User: The target is a helix-turn-helix DNA-binding domain protein from Gordonvirus.

Target sequence: MGKSSPTKLQLKHIPNHKLLAIMHQFQEHSRNDTVHFSVLKLWLCPPIPEKLLLRKLQTLEDKRWIESYGPAGRLYRAVIR

Starting antibody Fv, numbered sequentially along each chain: VH: QVQLQESGPGLVKPSETLSLTCTVSGFLVKDYSWHWVRQAPGKGLEWLGVIELLGNAYYNTPFTSRLTISVDTSKNQFSLKLSSVTAADTAVYYCARRSPHSLAHWGQGTLVTVSS VL: EIVLTQSPDFQSVTPKEKVTITCRASQSVSDDLHWYQQKPDQSPKLLIKHADDLESGIPSRFSGSGSGTDFTLTINSLEAEDAATYYCQQYYSDTLTFGQGTKLEIK

Computed backbone of the complex, before any changes:
């Protein structure tokens, strides 16, 4: 009976400070103090819908709490602790 | 509110360099990534390139040898230079600010005609 | 480069009807597919981001769906002001591309 995944939590949002903390954790292990969107997606989605993660990243970038780099803008850096 | 405004000569002679500037208000140019997109009369949208916060620019393949995108933080502007232009470069040119994976803020566009 | 192919190229539509425009990507773009409206003599305006996320200030009659290679923009109960050209866009790869556009006119 191993065909289905365990039931995920129904939490479909992430607080700003938790997202920033997660970004900082991954940044500490990168050469450019950045985290790629694919890493954030792998870690957070599921249970967070990918579109919610992207919307949150847009909000944080508009607030200047994060920055984006690279050709498609998929390398992120949290600049607010 | 947020505004992007393209400026530059409306007429450029063949073989010369097309130069445009996008003046930004409401945002600091140093804080975001900025795109150029063009549209030939009666045609679709064509992406030209982007410049990101570290000053690295990335160009659409047909333009890699002719296109330069740059930033002037002191004037809060970013610019486009397209060398060796022909009539095929006649278009409305737009500047735009990056949003995650899309383009949410656009200038009004400026027509550049390449003609003798 | 990822090629986006829209259908139809042109459509003449009666007001209040439902309109569906498709965009097919030459390879998967996950859900990084975005829709723009461009009215005559205006710059493009972002309508829908990430396949189905309606941009703030856009009327609810617009919706999007799809993932991977096949995407749809739907306008429920078309209004006269919706006469425009519609573009899909991806930036999943390192080269940003647009579809060729779909022009809607009102009968």
């Amino acid at each position: 009976m191993g065909k289905s995944s365990p039931t995920k939590l129904q939490l479909k949002h992430i607080p700003n400070h938790k997202l920033l903390a997660i970004m900082h954790q991954f940044q500490e292990h990168s050469r450019n103090d950045t985290v790629h969107f694919s890493v954030l997606k792998l870690w957070l989605c599921p249970p967070i819908p990918e579109k919610l993660l992207l919307r949150k990243l847009q909000t944080l970038e508009d607030k200047r709490w994060i920055e984006s780099y690279g050709p498609a803008g998929r390398l992120y850096r949290a600049v607010i602790r | 509110q947020v505004q992007l405004q393209e400026s530059g000569p409306g007429l450029v002679k063949p073989s010369e360099t097309l130069s445009l500037t996008c003046t930004v208000s409401g945002f600091l140019v140093k804080d975001y990534s900025w795109h150029w997109v063009r549209q030939a009369p009666g045609k679709g949208l064509e992406w030209l390139g982007v410049i990101e916060l570290l000053g690295n620019a990335y160009y659409n393949t047909p333009f890699t040898s002719r296109l330069t995108i740059s930033v002037d933080t002191s004037k809060n502007q970013f610019s486009l230079k397209l060398s060796s232009v022909t009539a095929a470069d006649t278009a409305v040119y737009y500047c735009a600010r990056r949003s995650p994976h899309s383009l949410a803020h656009w200038g009004q566009g400026t027509l550049v005609t390449v003609s003798s | 480069e990822i090629v986006l192919t829209q259908s139809p190229d042109f459509q003449s539509v009666t007001p209040k009807e439902k309109v569906t425009i498709t965009c097919r990507a030459s390879q998967s773009v996950s859900d990084d597919l975005h829709w723009y409206q461009q009215k005559p003599d205006q710059s493009p305006k972002l309508l829908i981001k990430h396949a189905d996320d309606l941009e703030s200030g856009i009327p609810s009659r617009f919706s999007g769906s799809g993932s991977g290679t096949d995407f749809t923009l739907t306008i429920n109960s078309l209004e006269a002001e919706d006469a425009a050209t519609y573009y899909c866009q991806q930036y999943y790869s390192d080269t940003l591309t647009f579809g060729q556009g779909t022009k809607l006119e009102i009968k």

Advisor: The structures and binding effects discussed here are all predictions, not measurements.

User: With H: and L: marking the binder's heavy and light chains, and target residues unprefixed, is this binder improved by H:L53K?

Advisor: It appears not; predicted binding hardly changes. H:Leu53 in CDR-H2 rests against Glu67 and Tyr69. Lysine keeps both contacts and adds a salt bridge to Glu61, but H:Arg98 loses its own bridge there, H:Arg97 loses Glu61's neighbor Asp62, and H:Glu52 loses Gly70. The changes may cancel.

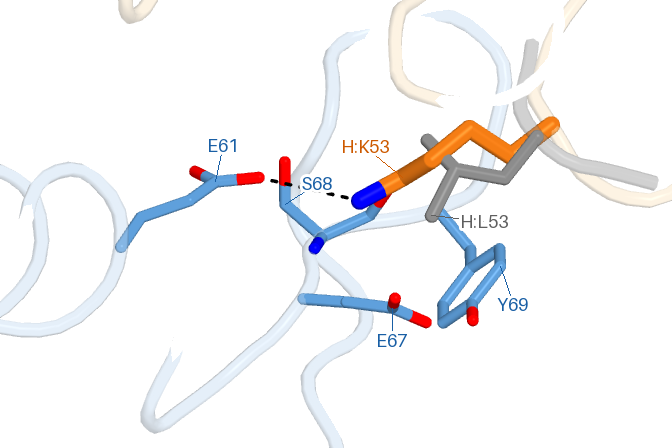
H:L53K, with the old side chain gray, the new one orange, and target residues Glu61, Glu67 and Tyr69 blue. Here and below, any dashes link polar atoms that lie close in one sampled model; a bond that most other predictions lack is treated as absent in the text.

User: I'm curious whether H:H101S leaves the target bound more firmly than the baseline does.

Advisor: No, less firmly, by prediction. H:His101 in CDR-H3 lies against Phe37 and Arg74 and hydrogen-bonds to the latter. The variant cannot be placed reliably, but serine is probably too small to replace the ring.

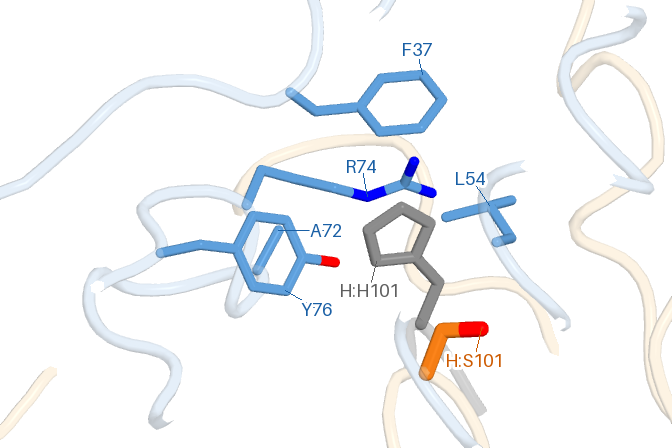
H:H101S beside target Phe37, Arg74 and Tyr76.

User: Assess whether L:S30G damages binding.

Advisor: It doesn't; modelled binding is stable. L:Ser30 in CDR-L1 only grazes Lys41 and Glu50, and glycine makes no lasting contact, so there seems little to lose.

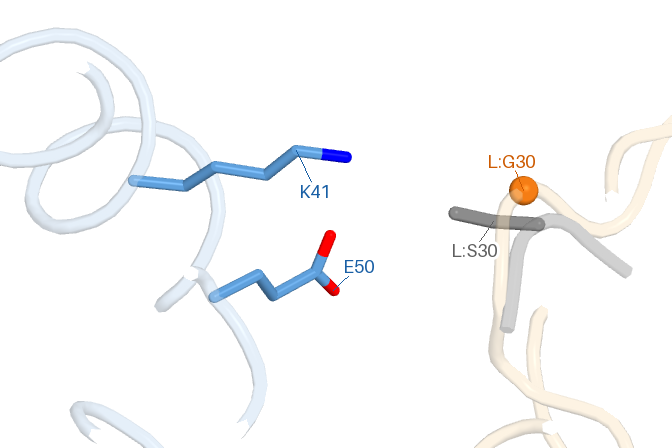
L:S30G near target Lys41 and Glu50.

User: I'm deciding whether to order the H:Y58V variant. Does it bind better or worse than the baseline?

Advisor: Worse; predicted binding drops. H:Tyr58 in CDR-H2 covers Gly70 and Pro71 in a target loop. Aromatic rings stack well on proline, and valine likely cannot match that, though its placement is uncertain.

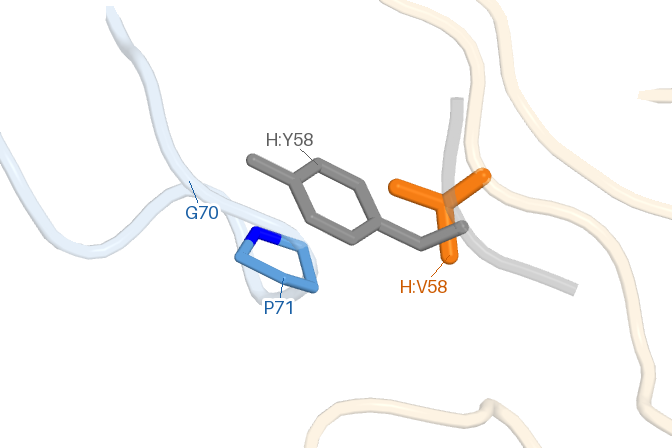
H:Y58V with target Gly70 and Pro71.

User: Would H:E52S disrupt binding?

Advisor: Yes, severe disruption is predicted. H:Glu52 in CDR-H2 hydrogen-bonds to the Gly70 backbone. No dependable structure emerges with serine, whose short, neutral side chain is presumably a poor substitute for the carboxylate.

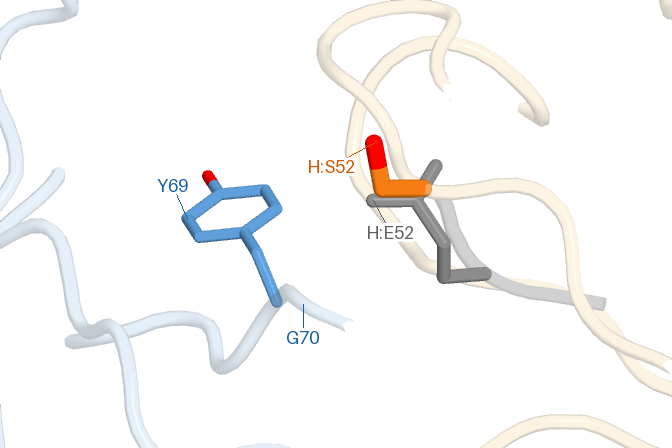
H:E52S with target Tyr69 and Gly70.

User: Evaluate the effect of H:L54R on affinity.

Advisor: Predicted affinity increases. H:Leu54 in CDR-H2 leans on Tyr69. Arginine preserves that contact and reaches the Asn32 backbone with a hydrogen bond, apparently tolerating the positive Arg77 nearby. H:Arg98 also trades bonds to Glu61, Gly73 and Tyr76 for the backbone of Ser68, Gly70 and Pro71, which may contribute. This variant becomes the baseline.

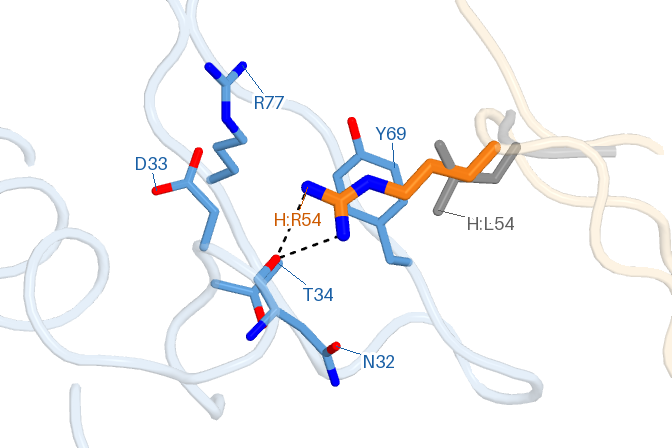
H:L54R among target Asn32, Tyr69 and Arg77.

User: Is the binder improved by L:D52W?

Advisor: It appears not; computed binding stays level. L:Asp52 in CDR-L2 forms a salt bridge with Lys51, whereas tryptophan lies along Lys51 and Arg55. Broader packing may offset the lost charge pair.

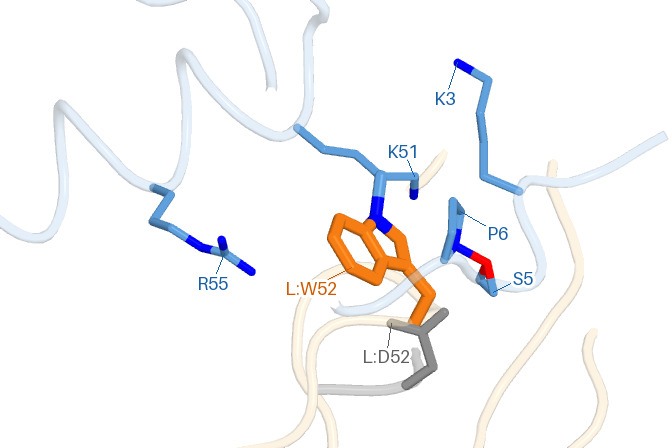
L:D52W beside target Lys51 and Arg55.

User: Does H:R98F leave the target bound more firmly than the baseline does?

Advisor: No, less firmly in the model. H:Arg98 in CDR-H3 hydrogen-bonds to the backbone of Ser68, Gly70 and Pro71. Phenylalanine touches Ala72 and Gly73 but cannot donate those bonds, a likely cause of the drop. L:Tyr91 also loses its hold on Pro71 and Ala72.

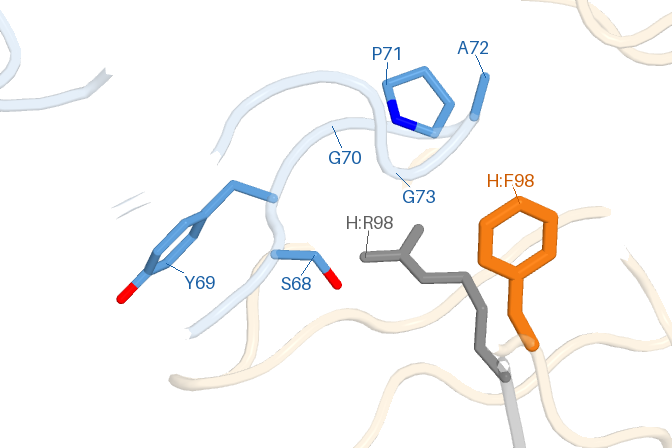
H:R98F with target Ser68 through Gly73.

User: Assess whether H:E52R damages binding.

Advisor: It does; predicted binding suffers badly. In this baseline, H:Glu52 contacts Tyr69 as well as the Gly70 backbone. The new geometry is unresolved, but a long, positive hydrogen-bond donor plausibly cannot do an acceptor's job.

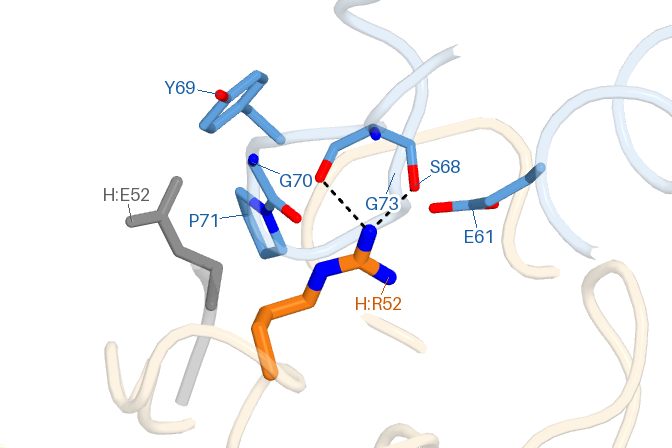
H:E52R near target Glu61, Tyr69 and Gly70.

User: I'm considering ordering H:E52I. Does it bind better or worse than the baseline?

Advisor: Much worse; expected binding falls sharply. There is no trustworthy structure to inspect, but isoleucine's side chain cannot hydrogen-bond to Gly70, suggesting that hydrophobic bulk beside Tyr69 is not enough.

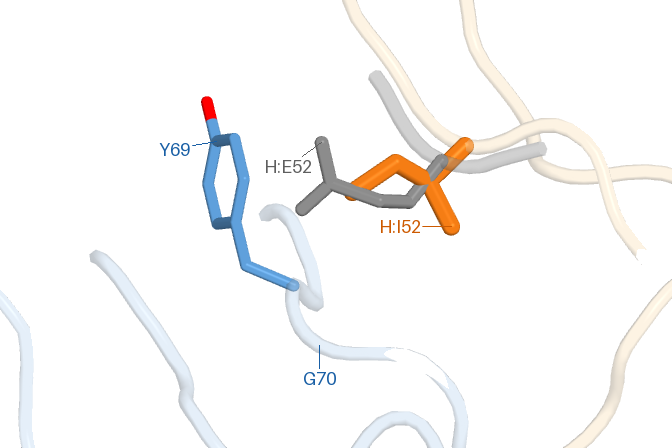
H:E52I beside target Tyr69 and Gly70.

User: Would H:Y58A disrupt binding?

Advisor: Yes, modelled binding is heavily disrupted. Alanine leaves only a methyl group where the ring met Gly70 and Pro71. Lost packing is the likely cause, although the complex is too uncertain to confirm it.

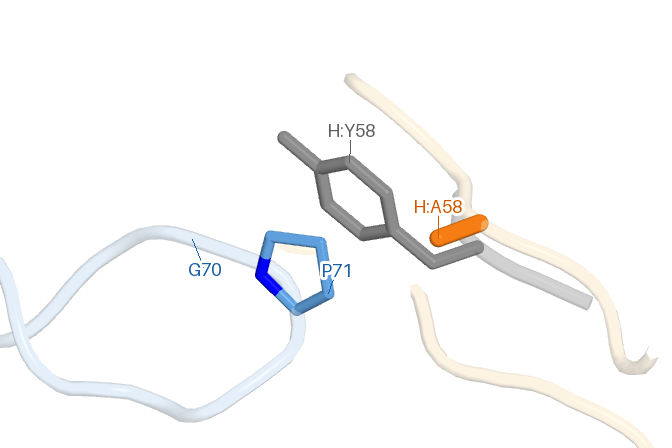
H:Y58A beside target Gly70 and Pro71.

User: Evaluate H:Y58V again, now with H:L54R present.

Advisor: Predicted affinity decreases greatly against this baseline. Again the binder has no clear placement. Valine is hydrophobic, but its short, branched shape probably cannot cover Gly70 and Pro71 as a flat ring does.

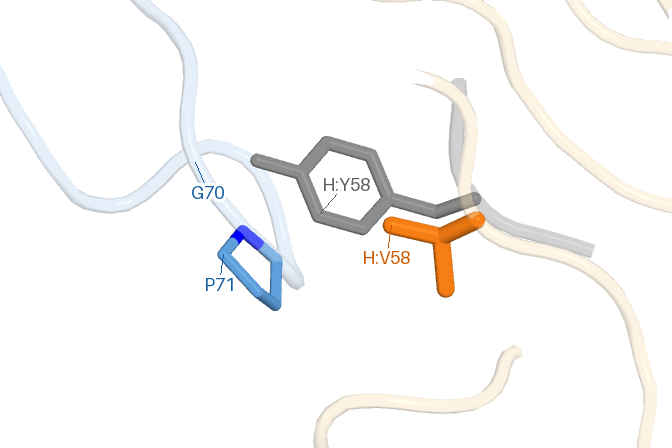
H:Y58V near target Gly70 and Pro71.

User: Is the binder improved by H:Y58N?

Advisor: It appears not; computed binding worsens steeply. Asparagine's contacts cannot be established, but a small polar group seems no better than alanine or valine at replacing the ring over Gly70 and Pro71.

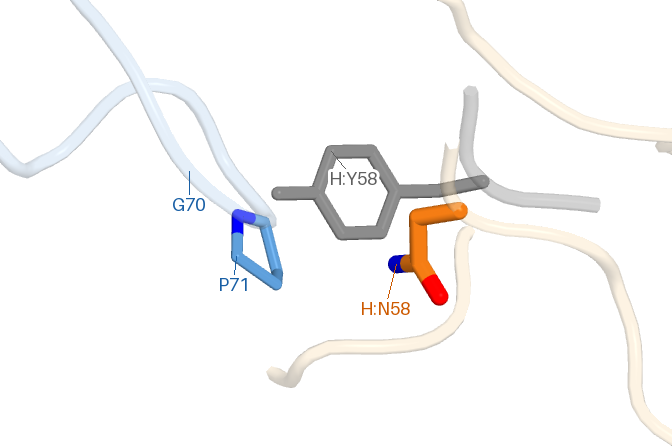
H:Y58N with target Gly70 and Pro71.

User: I'm curious whether L:H50F holds the target more firmly than the baseline does.

Advisor: No, about as firmly, by prediction. L:His50 in CDR-L2 sits against Leu54 on a target helix, and phenylalanine does likewise. Either ring seems adequate for this nonpolar contact.

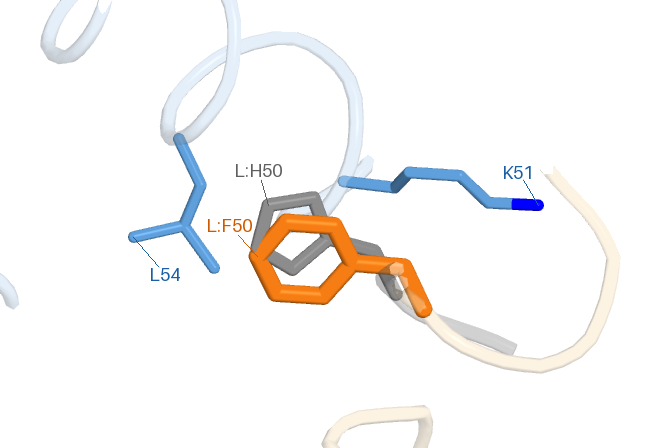
L:H50F beside target Lys51 and Leu54.

User: Assess whether H:P100L damages binding.

Advisor: It doesn't; predicted binding improves greatly. H:Pro100 in CDR-H3 contacts only Gln58. Leucine spreads across Leu57, Gln58 and Glu61, and its backbone hydrogen-bonds to Glu61. The larger side chain and the backbone NH, which proline lacks, probably both help. Nearby, H:Ser99 gains a hydrogen bond to Gln58 and H:His101 one to Tyr76, while losses include the H:Arg97 salt bridge to Asp62 and the L:Tyr92 backbone bond to Arg74. The substitution joins the baseline.

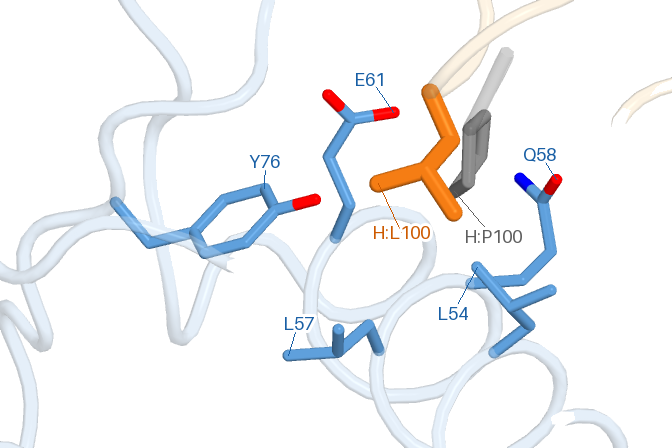
H:P100L among target Leu57, Gln58 and Glu61.

User: Before I order H:S99Q, does it bind better or worse than the baseline?

Advisor: Better; modelled binding improves. H:Ser99 in CDR-H3 hydrogen-bonds to Gln58. Glutamine instead lies along Gln58 and bonds to Asp62, a helical turn further on, so its reach probably helps. L:Tyr92 regains its bond to Arg74, while H:Arg54 loses its bond to Asn32. This substitution is carried forward too.

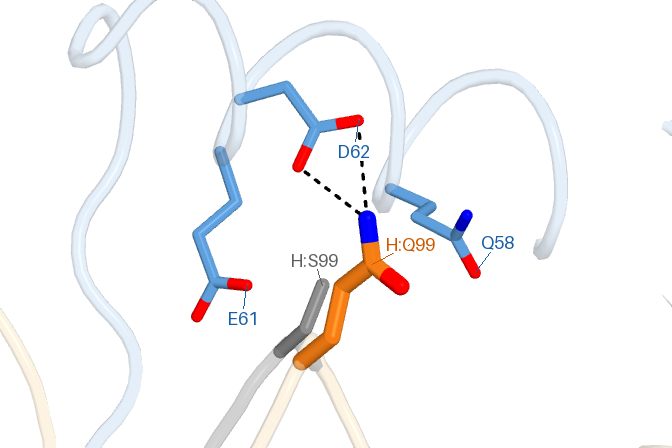
H:S99Q with target Gln58, Glu61 and Asp62.

User: Would L:D31Y disrupt binding?

Advisor: Yes, binding is predicted to weaken. L:Asp31 in CDR-L1 sits near the similarly negative Glu50, and tyrosine merely brushes that residue. Removing a repulsion might be expected to help, so the contacts don't explain this result.

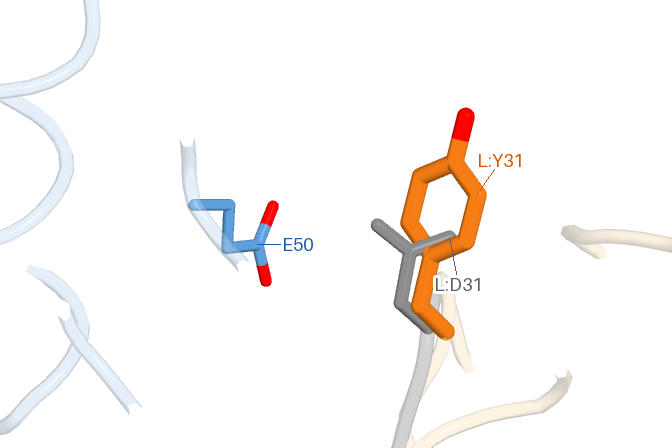
L:D31Y beside target Glu50.

User: Evaluate the effect of H:E52D on affinity.

Advisor: There is no discernible effect on predicted affinity. Aspartate retains the Tyr69 contact and the Gly70 backbone bond, and H:Arg54 bonds to Asn32 again. Set beside serine, arginine and isoleucine, this suggests the carboxylate matters more than side-chain length. The baseline keeps glutamate.

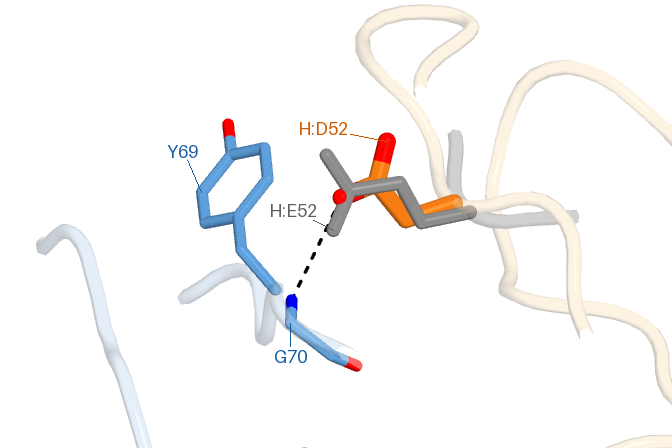
H:E52D with target Tyr69 and Gly70.

User: Which variant ranks best overall?

Advisor: The one combining H:L54R, H:S99Q and H:P100L. It is predicted to bind far better than the start, with a confidently modelled interface.

Its sequence: VH: QVQLQESGPGLVKPSETLSLTCTVSGFLVKDYSWHWVRQAPGKGLEWLGVIELRGNAYYNTPFTSRLTISVDTSKNQFSLKLSSVTAADTAVYYCARRQLHSLAHWGQGTLVTVSS VL: EIVLTQSPDFQSVTPKEKVTITCRASQSVSDDLHWYQQKPDQSPKLLIKHADDLESGIPSRFSGSGSGTDFTLTINSLEAEDAATYYCQQYYSDTLTFGQGTKLEIK

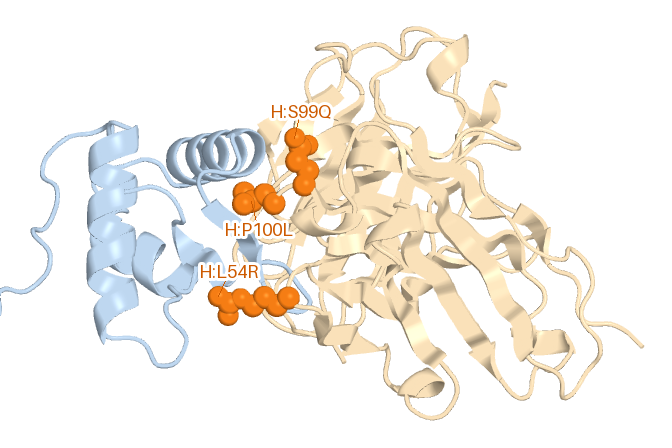
The whole complex, with the target pale blue, the binder pale orange and the substituted side chains as orange spheres.

User: What does this target want from a binder?

Advisor: Around the target loop from Gly70 to Arg74, the predictions favor a carboxylate at H:52, tyrosine's ring at H:58, arginine at H:98 to bond with the backbone, and histidine at H:101 against Phe37 and Arg74. Along the helix from Leu54 to Asp62, they favor hydrophobic leucine over proline at H:100 and the longer, polar glutamine over serine at H:99. Arginine is preferred to leucine at H:54, beside Tyr69.

Salt bridges from H:Asp31 to Arg64, L:Asp32 to Arg74 and L:Asp53 to Arg55 round out the modelled interface, though no variant tests them. H:53, L:30, L:50 and L:52 each tolerate the substitution tried, without gain.

The predictions argue against removing the acid at H:52, shrinking H:58 or H:101, exchanging the donors at H:98 for a nonpolar ring, or placing tyrosine at L:31.